The target is a bacterial alanine--glyoxylate transaminase, possibly just one domain of the enzyme, and the binder is an antibody Fv.

Target sequence: MDQNGEHLFTGLRELRERHRLIGDVRGSGLMIGCELVTDIGTRQPATQQTAQLIQLCRERGVLIGKGGVDGSVLRIKPPYCITRDDADQILQAIDESLTGLEAVV

Starting design: VH: EVQLVESGGGLIQPGGSLRLSCSASEFTFSSYPMTWVRQAPGKGLEWVSIIVPGGESEYADSVKGRFSISRDDSRNTLYLQMNSLRAEDTAVYYCAREKAYISDGDWISYLDIWGQGTMVTVSS VL: QSALTQPPSASGSPGQSVTISCTGTRSDAGDFDDISWYQQHPGKAPKLIISEYSKRASGVPARFSGSKSGNRASLTVSGLQTEDEADYYCSSTPFGSAGEVFGTGTKVTVL

Predicted starting complex, target first:
């Protein structure tokens, strides 16, 4: 596993501790999946929030994809992230975008 | 015409080793993930391994630790080194080109070009 | 390992329609991307016929169509012809992996 991919994977698992929308983070050295849920207990898929998150990340200069049967899994390929700074940029964009989505009045 | 041609199959005893090659032509080989898929006689398709641009790889659990995928972009050639072969590795081995991209937020991937296959028989 | 389940066989007379399902288990929720379909004639390599659930590959006749409903994908071969007799596999990429998972395969017989 690439050191930068491992850093990204670890960072996503740390974000899970701060963001209820993150239900699961799984991966290998080539592909990380980050499942979003609207409720941790029921694990209902966060289909709309996933689409919104991808758009918010794009606005921050980060291109990530989605997948899963319900379109609620972020698909992140570590080989596109070739430096520690790139991994940190991805993590920051996801963190800030999730914060914006979770800011419900 | 985009083409993939496998070679290096044959008859080998259990515990033996064999190296498969896949020669690519008429596309920018270095830009594509490349995949090995196998099919045991009379059975379905089984993914074996993938190698992406830059050389990182992933393996099916059934071959992990025994098989090694590699690529030589200067020669437009994909390789599969198969060690500690078992009878259950008997199959036709196909190389295939993966096309992967993001479309409208969705991650898309599929195997758009396949070679003809090379037969590996592991038997005493 | 995640699995995509297909019926083992399907059959029809020339001119009829045959529909093949491809279903992941419920535990695979969030595990799969788009579904692709491959056709394999005996002794030949597989050939891509459908990607992105419903997009026909170049040169594939319009009688081949794909669809999605919930967590199920379907391939329909309408106006069935003798040359459509083949094995058909669906495929997708599981969650947290760069690899492909193939369906169990369906043998289509033209009667």
């Amino acid at each position: 596993m690439d050191q930068n991919g491992e850093h990204l994977f670890t960072g996503l698992r740390e974000l899970r501790e701060r963001h209820r929308l993150i239900g699961d983070v799984r991966g290998s050295g080539l592909m990380i999946g980050c499942e979003l849920v609207t409720d941790i207990g029921t694990r209902q898929p966060a289909t709309q929030q996933t689409a919104q998150l991808i758009q918010l990340c794009r606005e921050r200069g980060v291109l990530i994809g989605k997948g899963g049967v319900d379109g609620s899994v972020l698909r992140i390929k570590p080989p596109y992230c070739i430096t520690r700074d790139d991994a940190d940029q991805i993590l920051q964009a996801i963190d800030e975008s999730l914060t914006g989505l979770e800011a419900v009045v | 015409e985009v083409q993939l041609v496998e070679s290096g199959g044959g008859l080998i005893q259990p515990g033996g080793s064999l190296r498969l090659s896949c020669s690519a032509s008429e596309f920018t080989f270095s830009s594509y993930p490349m995949t090995w898929v196998r099919q045991a006689p009379g059975k379905g398709l089984e993914w074996v391994s993938i190698i992406v641009p830059g050389g990182e790889s992933e393996y099916a659990d059934s071959v992990k630790g025994r098989f090694s995928i590699s690529r030589d972009d200067s020669r437009n050639t994909l390789y599969l080194q198969m060690n500690s072969l078992r009878a259950e590795d008997t199959a036709v081995y196909y190389c295939a080109r993966e096309k992967a991209y993001i479309s409208d937020g969705d991650w898309i991937s599929y195997l758009d070009i396949w070679g003809q296959g090379t037969m590996v028989t592991v038997s005493s | 390992q995640s699995a995509l389940t297909q019926p083992p066989s399907a059959s029809g007379s020339p001119g009829q329609s045959v529909t093949i399902s491809c279903t992941g288990t419920r535990s695979d929720a969030g595990d799969f991307d788009d579904i692709s379909w491959y056709q394999q004639h005996p002794g030949k390599a597989p050939k891509l016929i459908i990607s992105e659930y419903s997009k026909r590959a170049s040169g594939v006749p319009a009688r081949f169509s794909g669809s999605k409903s919930g967590n199920r994908a379907s391939l329909t071969v309408s106006g069935l012809q003798t040359e459509d007799e083949a094995d058909y596999y669906c495929s997708s990429t599981p969650f947290g992996s760069a690899g492909e998972v193939f369906g169990t395969g369906t043998k289509v017989t033209v009667l």

The site spans strands bearing R26, M31, E35, K66 and R75, loops bearing L30, V69, K77 and Y80, and the helical residues I54 and R58. Target residues have no prefix, while H: and L: mark the antibody's heavy and light chains, each numbered sequentially. All structures and binding effects here are computed, not measured.

How does L:G30L + L:A98M, in CDR-L1 and CDR-L3, change the starting design?

Result: Predicted affinity decreases. Neither the start nor this variant settles into a reliable binding position, so contacts cannot explain the difference. Both replacements are dropped.

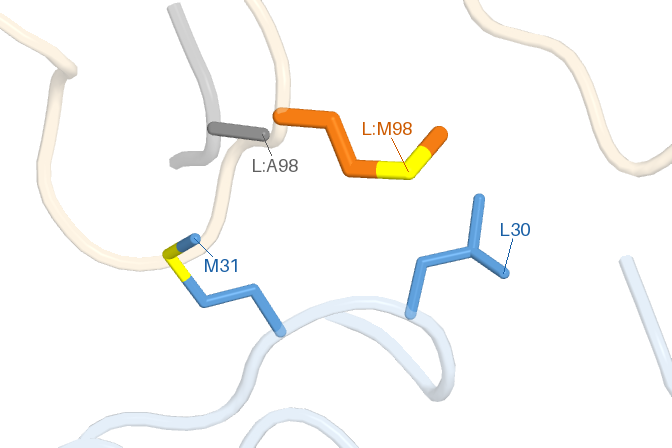
L:A98M near L30 and M31, with the old side chain gray, the new one orange and target residues blue. Throughout, dashed lines are the polar contacts of just the one model drawn; the description keeps to bonds found in a majority of the models.

What does H:D106N + L:A29P, in CDR-H3 and CDR-L1, do to the starting design?

Result: The modelled interface improves, and both replacements are kept. A defined binding position emerges, with H:N106 hydrogen-bonding to K66 and L:P29 making a backbone hydrogen bond with V69. Proline may stiffen its loop, but neither replacement can be credited separately.

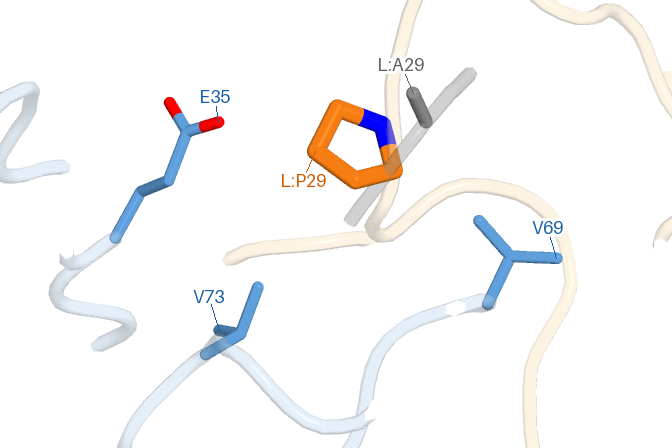
L:A29P with target E35, V69 and V73.

With that pair in place, what follows from H:W107Y in CDR-H3?

Result: Predicted affinity increases, and the tyrosine stays. Like tryptophan, it lies against M31, R75 and K77 and shares a backbone hydrogen bond with K66. The smaller ring may fit more comfortably, though the unchanged contacts leave the reason open.

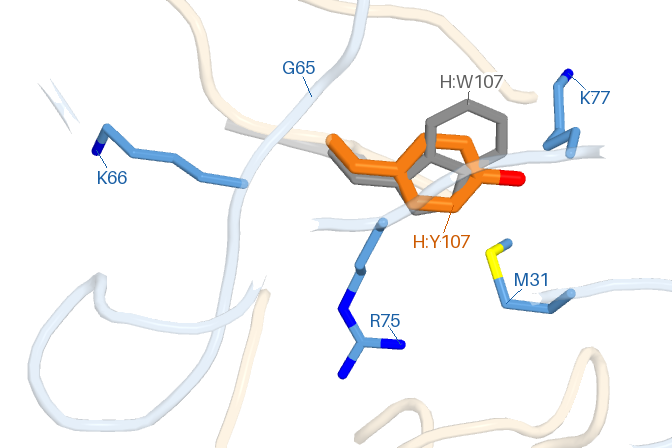
H:W107Y among target M31, G65, K66, R75 and K77.

How does H:G105D, in the same loop, affect the best design so far?

Result: The modelled interface improves. Glycine offers only a backbone hydrogen bond with K66. Aspartate preserves it, rests against I54 and K66, and forms a salt bridge with R58. Pairing with this basic patch probably explains the gain, and H:D105 is carried forward.

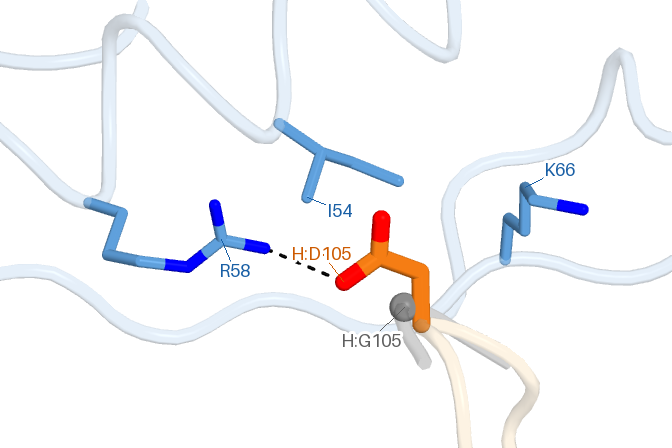
H:G105D with target I54, R58 and K66.

What happens with L:P29K + L:F95M, in CDR-L1 and CDR-L3?

Result: Predicted affinity decreases, so the pair is discarded. Proline only grazes E35 and V69, whereas lysine gains a backbone-mediated hydrogen bond to R26 but sits near the like-charged R43. Methionine covers the same residues as phenylalanine: D24, R26, G33, C34, E35 and V73. H:N106 also loses its bond to K66. Repulsion, the missing ring or that lost bond could each contribute.

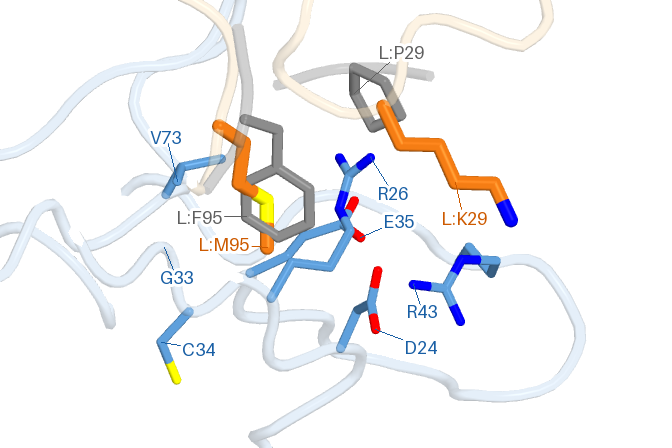
L:P29K + L:F95M near target D24, R26, E35, R43 and V73.

What is the effect of L:A98D in CDR-L3?

Result: The modelled interface deteriorates, and alanine stays. Aspartate keeps the contact with L30 and adds a salt bridge to K77, but L:F32 comes away from V69. Placing a charge against leucine may cost more than the bridge returns.

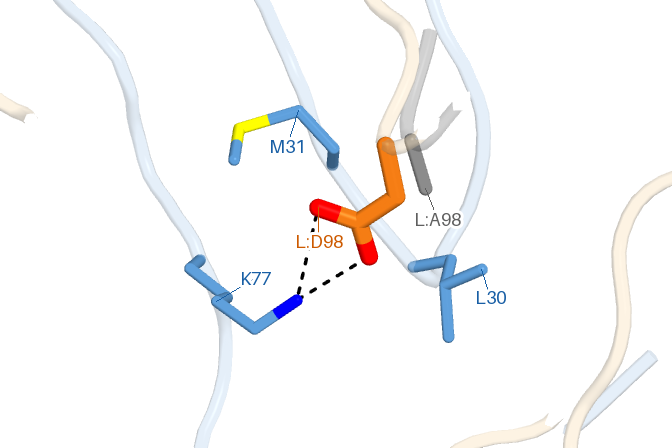
L:A98D beside target L30, M31 and K77.

How does H:P33D in CDR-H1 fare?

Result: Predicted affinity increases, and the replacement is adopted. Proline merely brushes K77 and Y80, while aspartate forms a salt bridge with K77. H:Y107 also gains contact with G65, although H:V52 leaves Y80 and L:K68 loses a hydrogen bond to the V69 backbone. Compared with L:A98D, this suggests that where an acid approaches K77 from matters.

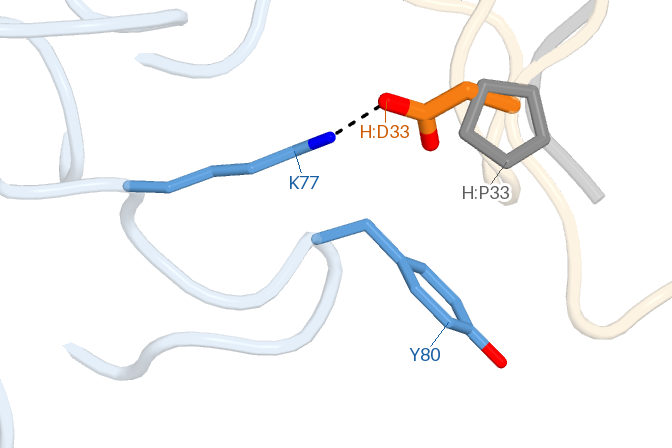
H:P33D with target K77 and Y80.

What comes of H:A100D + L:F95W + L:E100Q, across CDR-H3 and CDR-L3?

Result: The modelled interface improves, and all three go forward. H:D100 forms a salt bridge with K77, where alanine had no lasting contact. L:W95 covers much the same strand surface as phenylalanine, gaining R75 and giving up C34. L:Q100, like the glutamate before it, stays clear of the target, and H:Y107 loses G65. The bridge and the broader ring are both plausible contributors, but neither is isolated.

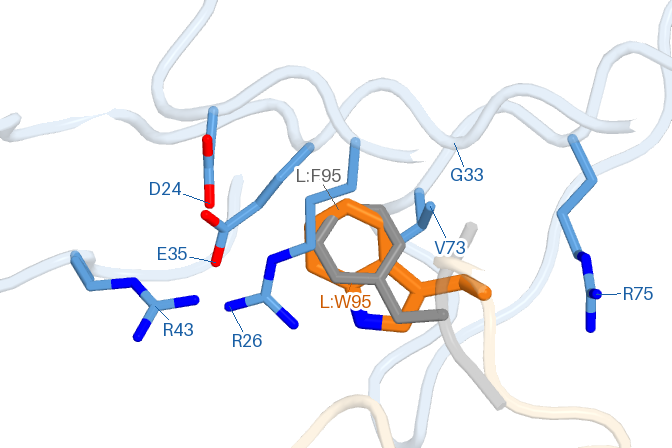
L:F95W among target D24, R26, G33, E35, V73 and R75.

Does L:S97G in CDR-L3 alter the best design so far?

Result: Predicted affinity is essentially unchanged, and serine is retained. Both residues skim M31 and R75, and glycine also skims G27. Elsewhere H:E58 gains contacts with S28 and L30, and L:F32 a backbone hydrogen bond with V69, while H:Y107 loses K77. These shifts may cancel out.

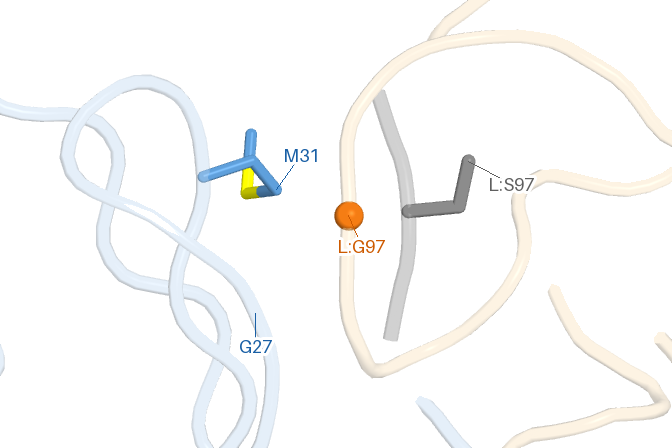
L:S97G near target G27 and M31.

What does H:D104I in CDR-H3 do?

Result: The modelled interface deteriorates, so aspartate remains. It has only a faint contact with K66, and isoleucine has no persistent contact at all. That explains little, though the replacement may sacrifice long-range attraction to a basic surface and leave a greasy group in water.

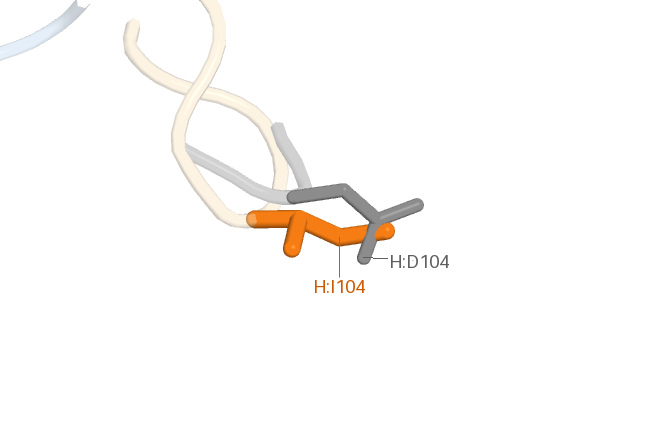
H:D104I, with no target residue close enough to draw.

How does H:E56D + H:D100S + L:G96L, in CDR-H2, CDR-H3 and CDR-L3, compare?

Result: Predicted affinity decreases, and the set is rejected. H:E56 rests on M1 and D2 and hydrogen-bonds to the D2 backbone. The shorter aspartate trades these contacts for L30, while remaining near the negative charge of D2. H:S100 gives up the K77 salt bridge. L:L96 leans on R26, which glycine hardly reaches, and L:P29 settles against E35. The lost bridge is a likely cost, though this design cannot single it out.

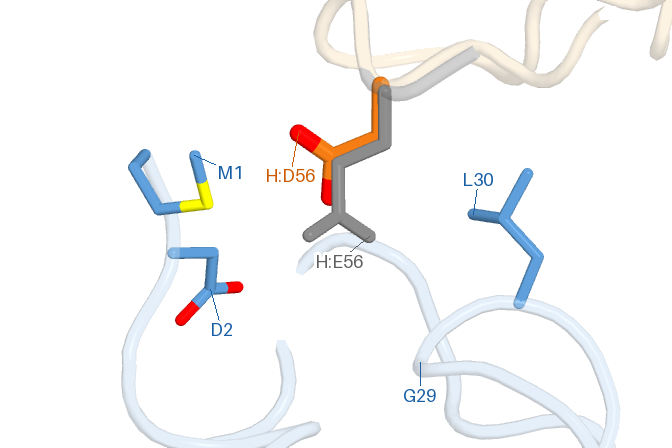
H:E56D near target M1, D2, G29 and L30.

What about L:G96E in CDR-L3?

Result: The modelled interface holds about level, and glycine is kept. Glutamate turns a glancing contact with R26 into packing, but forms no salt bridge, and L:W95 picks up C34. Extra contact here apparently brings no net benefit.

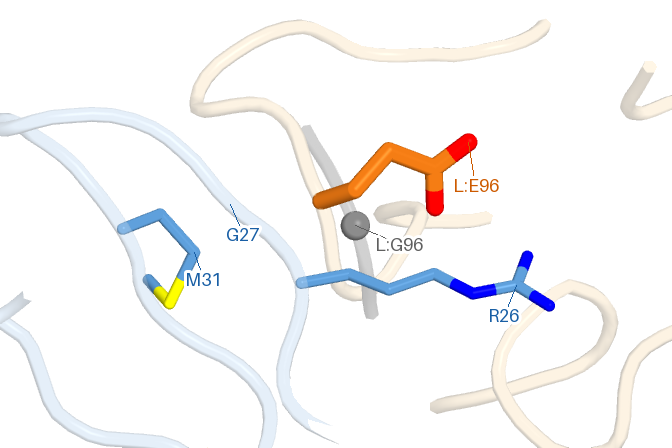
L:G96E with target R26, G27 and M31.

What follows from H:G54V + H:D100K, in CDR-H2 and CDR-H3?

Result: Predicted affinity decreases, and neither is retained. Valine presses against Y80, which glycine only brushes. Lysine contacts K77 but replaces a salt bridge with like charges side by side. Together with the H:D100S design, this suggests a preference for an acid at H:100, although both included other replacements.

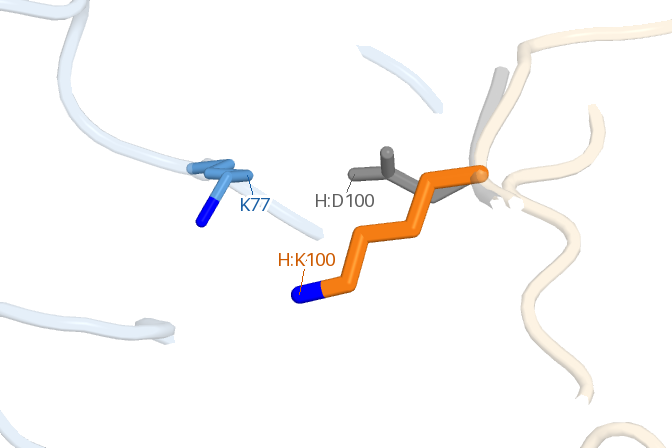
H:D100K next to target K77.

How does H:G54D in CDR-H2 perform?

Result: There is little change in predicted affinity, so glycine stays. Aspartate loses the light touch on Y80 and lies near the like-charged D2, apparently at little cost.

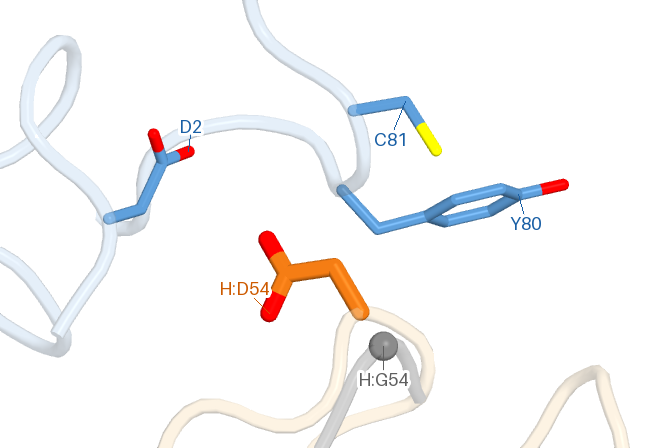
H:G54D near target D2, Y80 and C81.

What is the outcome of H:S109A + L:D34Y, in CDR-H3 and CDR-L1?

Result: The modelled interface is about as good as before, and the pair is not adopted. Neither position engages the target consistently, before or after. H:I102 loses I64 and H:Y107 loses K77, with no clear penalty.

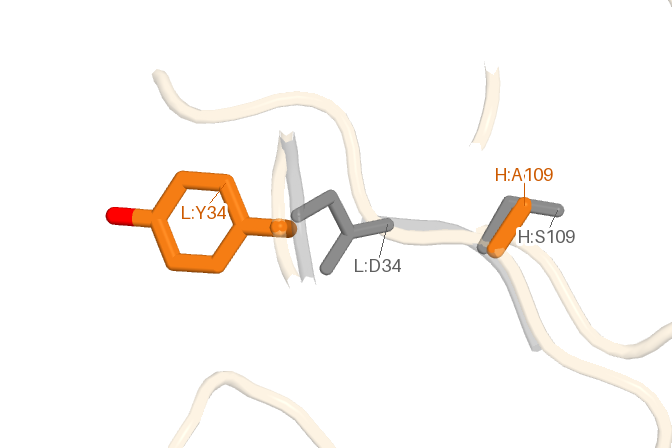
H:S109A + L:D34Y, with no target residue close enough to draw.

What does H:E56D in CDR-H2 do by itself?

Result: Predicted affinity stays about the same, and glutamate is kept. Aspartate again exchanges the M1 and D2 contacts for L30, this time also escaping the charge of D2. The earlier decline with H:E56D + H:D100S + L:G96L therefore probably stems from the other replacements.

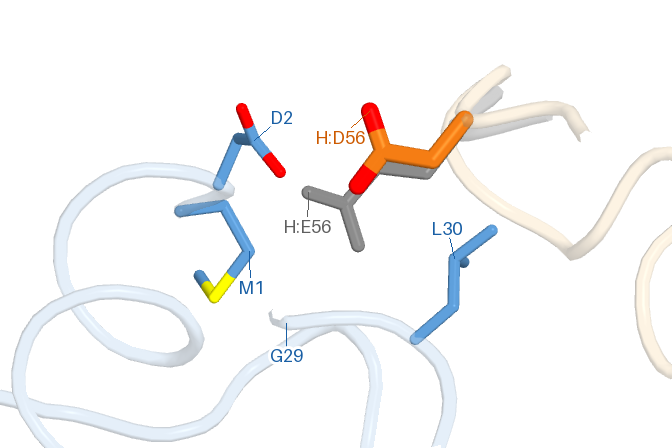
H:E56D alone, with target M1, D2, G29 and L30.

How does H:S57T + L:P29V + L:W95F, in CDR-H2, CDR-L1 and CDR-L3, turn out?

Result: The modelled interface deteriorates sharply, and all three are dropped. Threonine grazes L30 just as serine does, while valine loses proline's slight contact with V69. Phenylalanine retains only R26 and V73 from tryptophan's broad footprint. L:D31 moves onto G67, but L:D33 loses that residue, its hydrogen bond to the G68 backbone and its salt bridge with R75. The light-chain replacements may jointly unseat these loops, since phenylalanine covered more of the target when L:P29 was present.

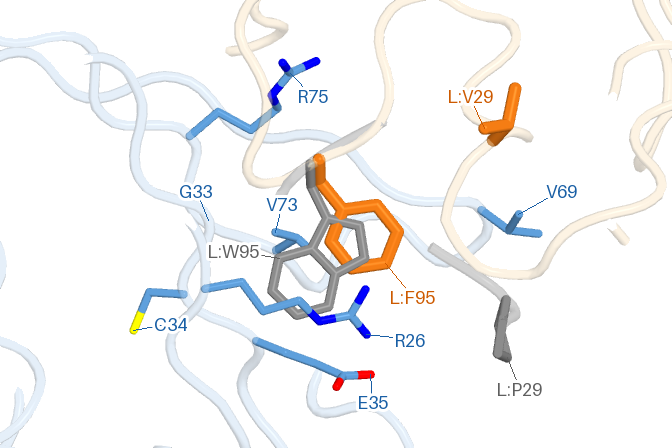
L:P29V + L:W95F near target R26, E35, V69, V73 and R75.

What happens with H:Y107N in CDR-H3?

Result: Predicted affinity decreases, so tyrosine remains. Asparagine keeps R75 and the backbone bond with K66, adds a hydrogen bond to the K66 backbone and touches G65, but loses M31 and K77. The added polar contact seems a poor substitute for a ring lying against these long side chains.

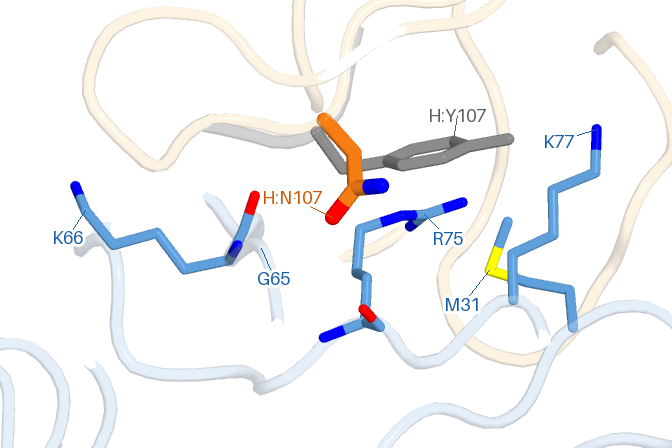
H:Y107N among target M31, G65, K66, R75 and K77.

The best design overall carries H:P33D + H:A100D + H:G105D + H:D106N + H:W107Y + L:A29P + L:F95W + L:E100Q. Its predicted affinity is far higher than that of the start, and its interface is modelled with confidence.

Final design: VH: EVQLVESGGGLIQPGGSLRLSCSASEFTFSSYDMTWVRQAPGKGLEWVSIIVPGGESEYADSVKGRFSISRDDSRNTLYLQMNSLRAEDTAVYYCAREKDYISDDNYISYLDIWGQGTMVTVSS VL: QSALTQPPSASGSPGQSVTISCTGTRSDPGDFDDISWYQQHPGKAPKLIISEYSKRASGVPARFSGSKSGNRASLTVSGLQTEDEADYYCSSTPWGSAGQVFGTGTKVTVL

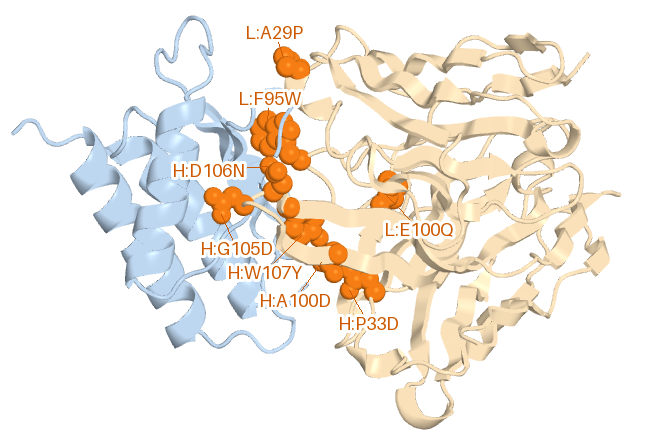
The final complex, with the target pale blue, the binder pale orange and side chains that differ from the start as orange spheres.

For this target, the predictions favor well-placed acids facing its basic residues: H:D33 and H:D100 at K77, H:D105 at R58, L:D33 at R75 and L:D28 at R26. Of these, H:D33 and H:D105 have support from single replacements, as does keeping the nearby acid H:D104.

They also favor aromatic cover, with tyrosine at H:107 against M31, R75 and K77, and probably tryptophan at L:95 across the strands. CDR-H3 holds K66 through backbone hydrogen bonds and the amide of H:N106, while L:T93 and L:P94 hydrogen-bond to R75. Nonpolar side chains complete the modelled interface: H:I102 on L63 to G65, H:P53 on Y80, L:F32 on V69, and H:V52 and L:A98 on L30.

The predictions argue against an acid at L:98, isoleucine at H:104 and asparagine at H:107. Less certainly, because the replacements came in groups, they discourage removing the acid at H:100 or the proline at L:29, and shrinking the side chain at L:95.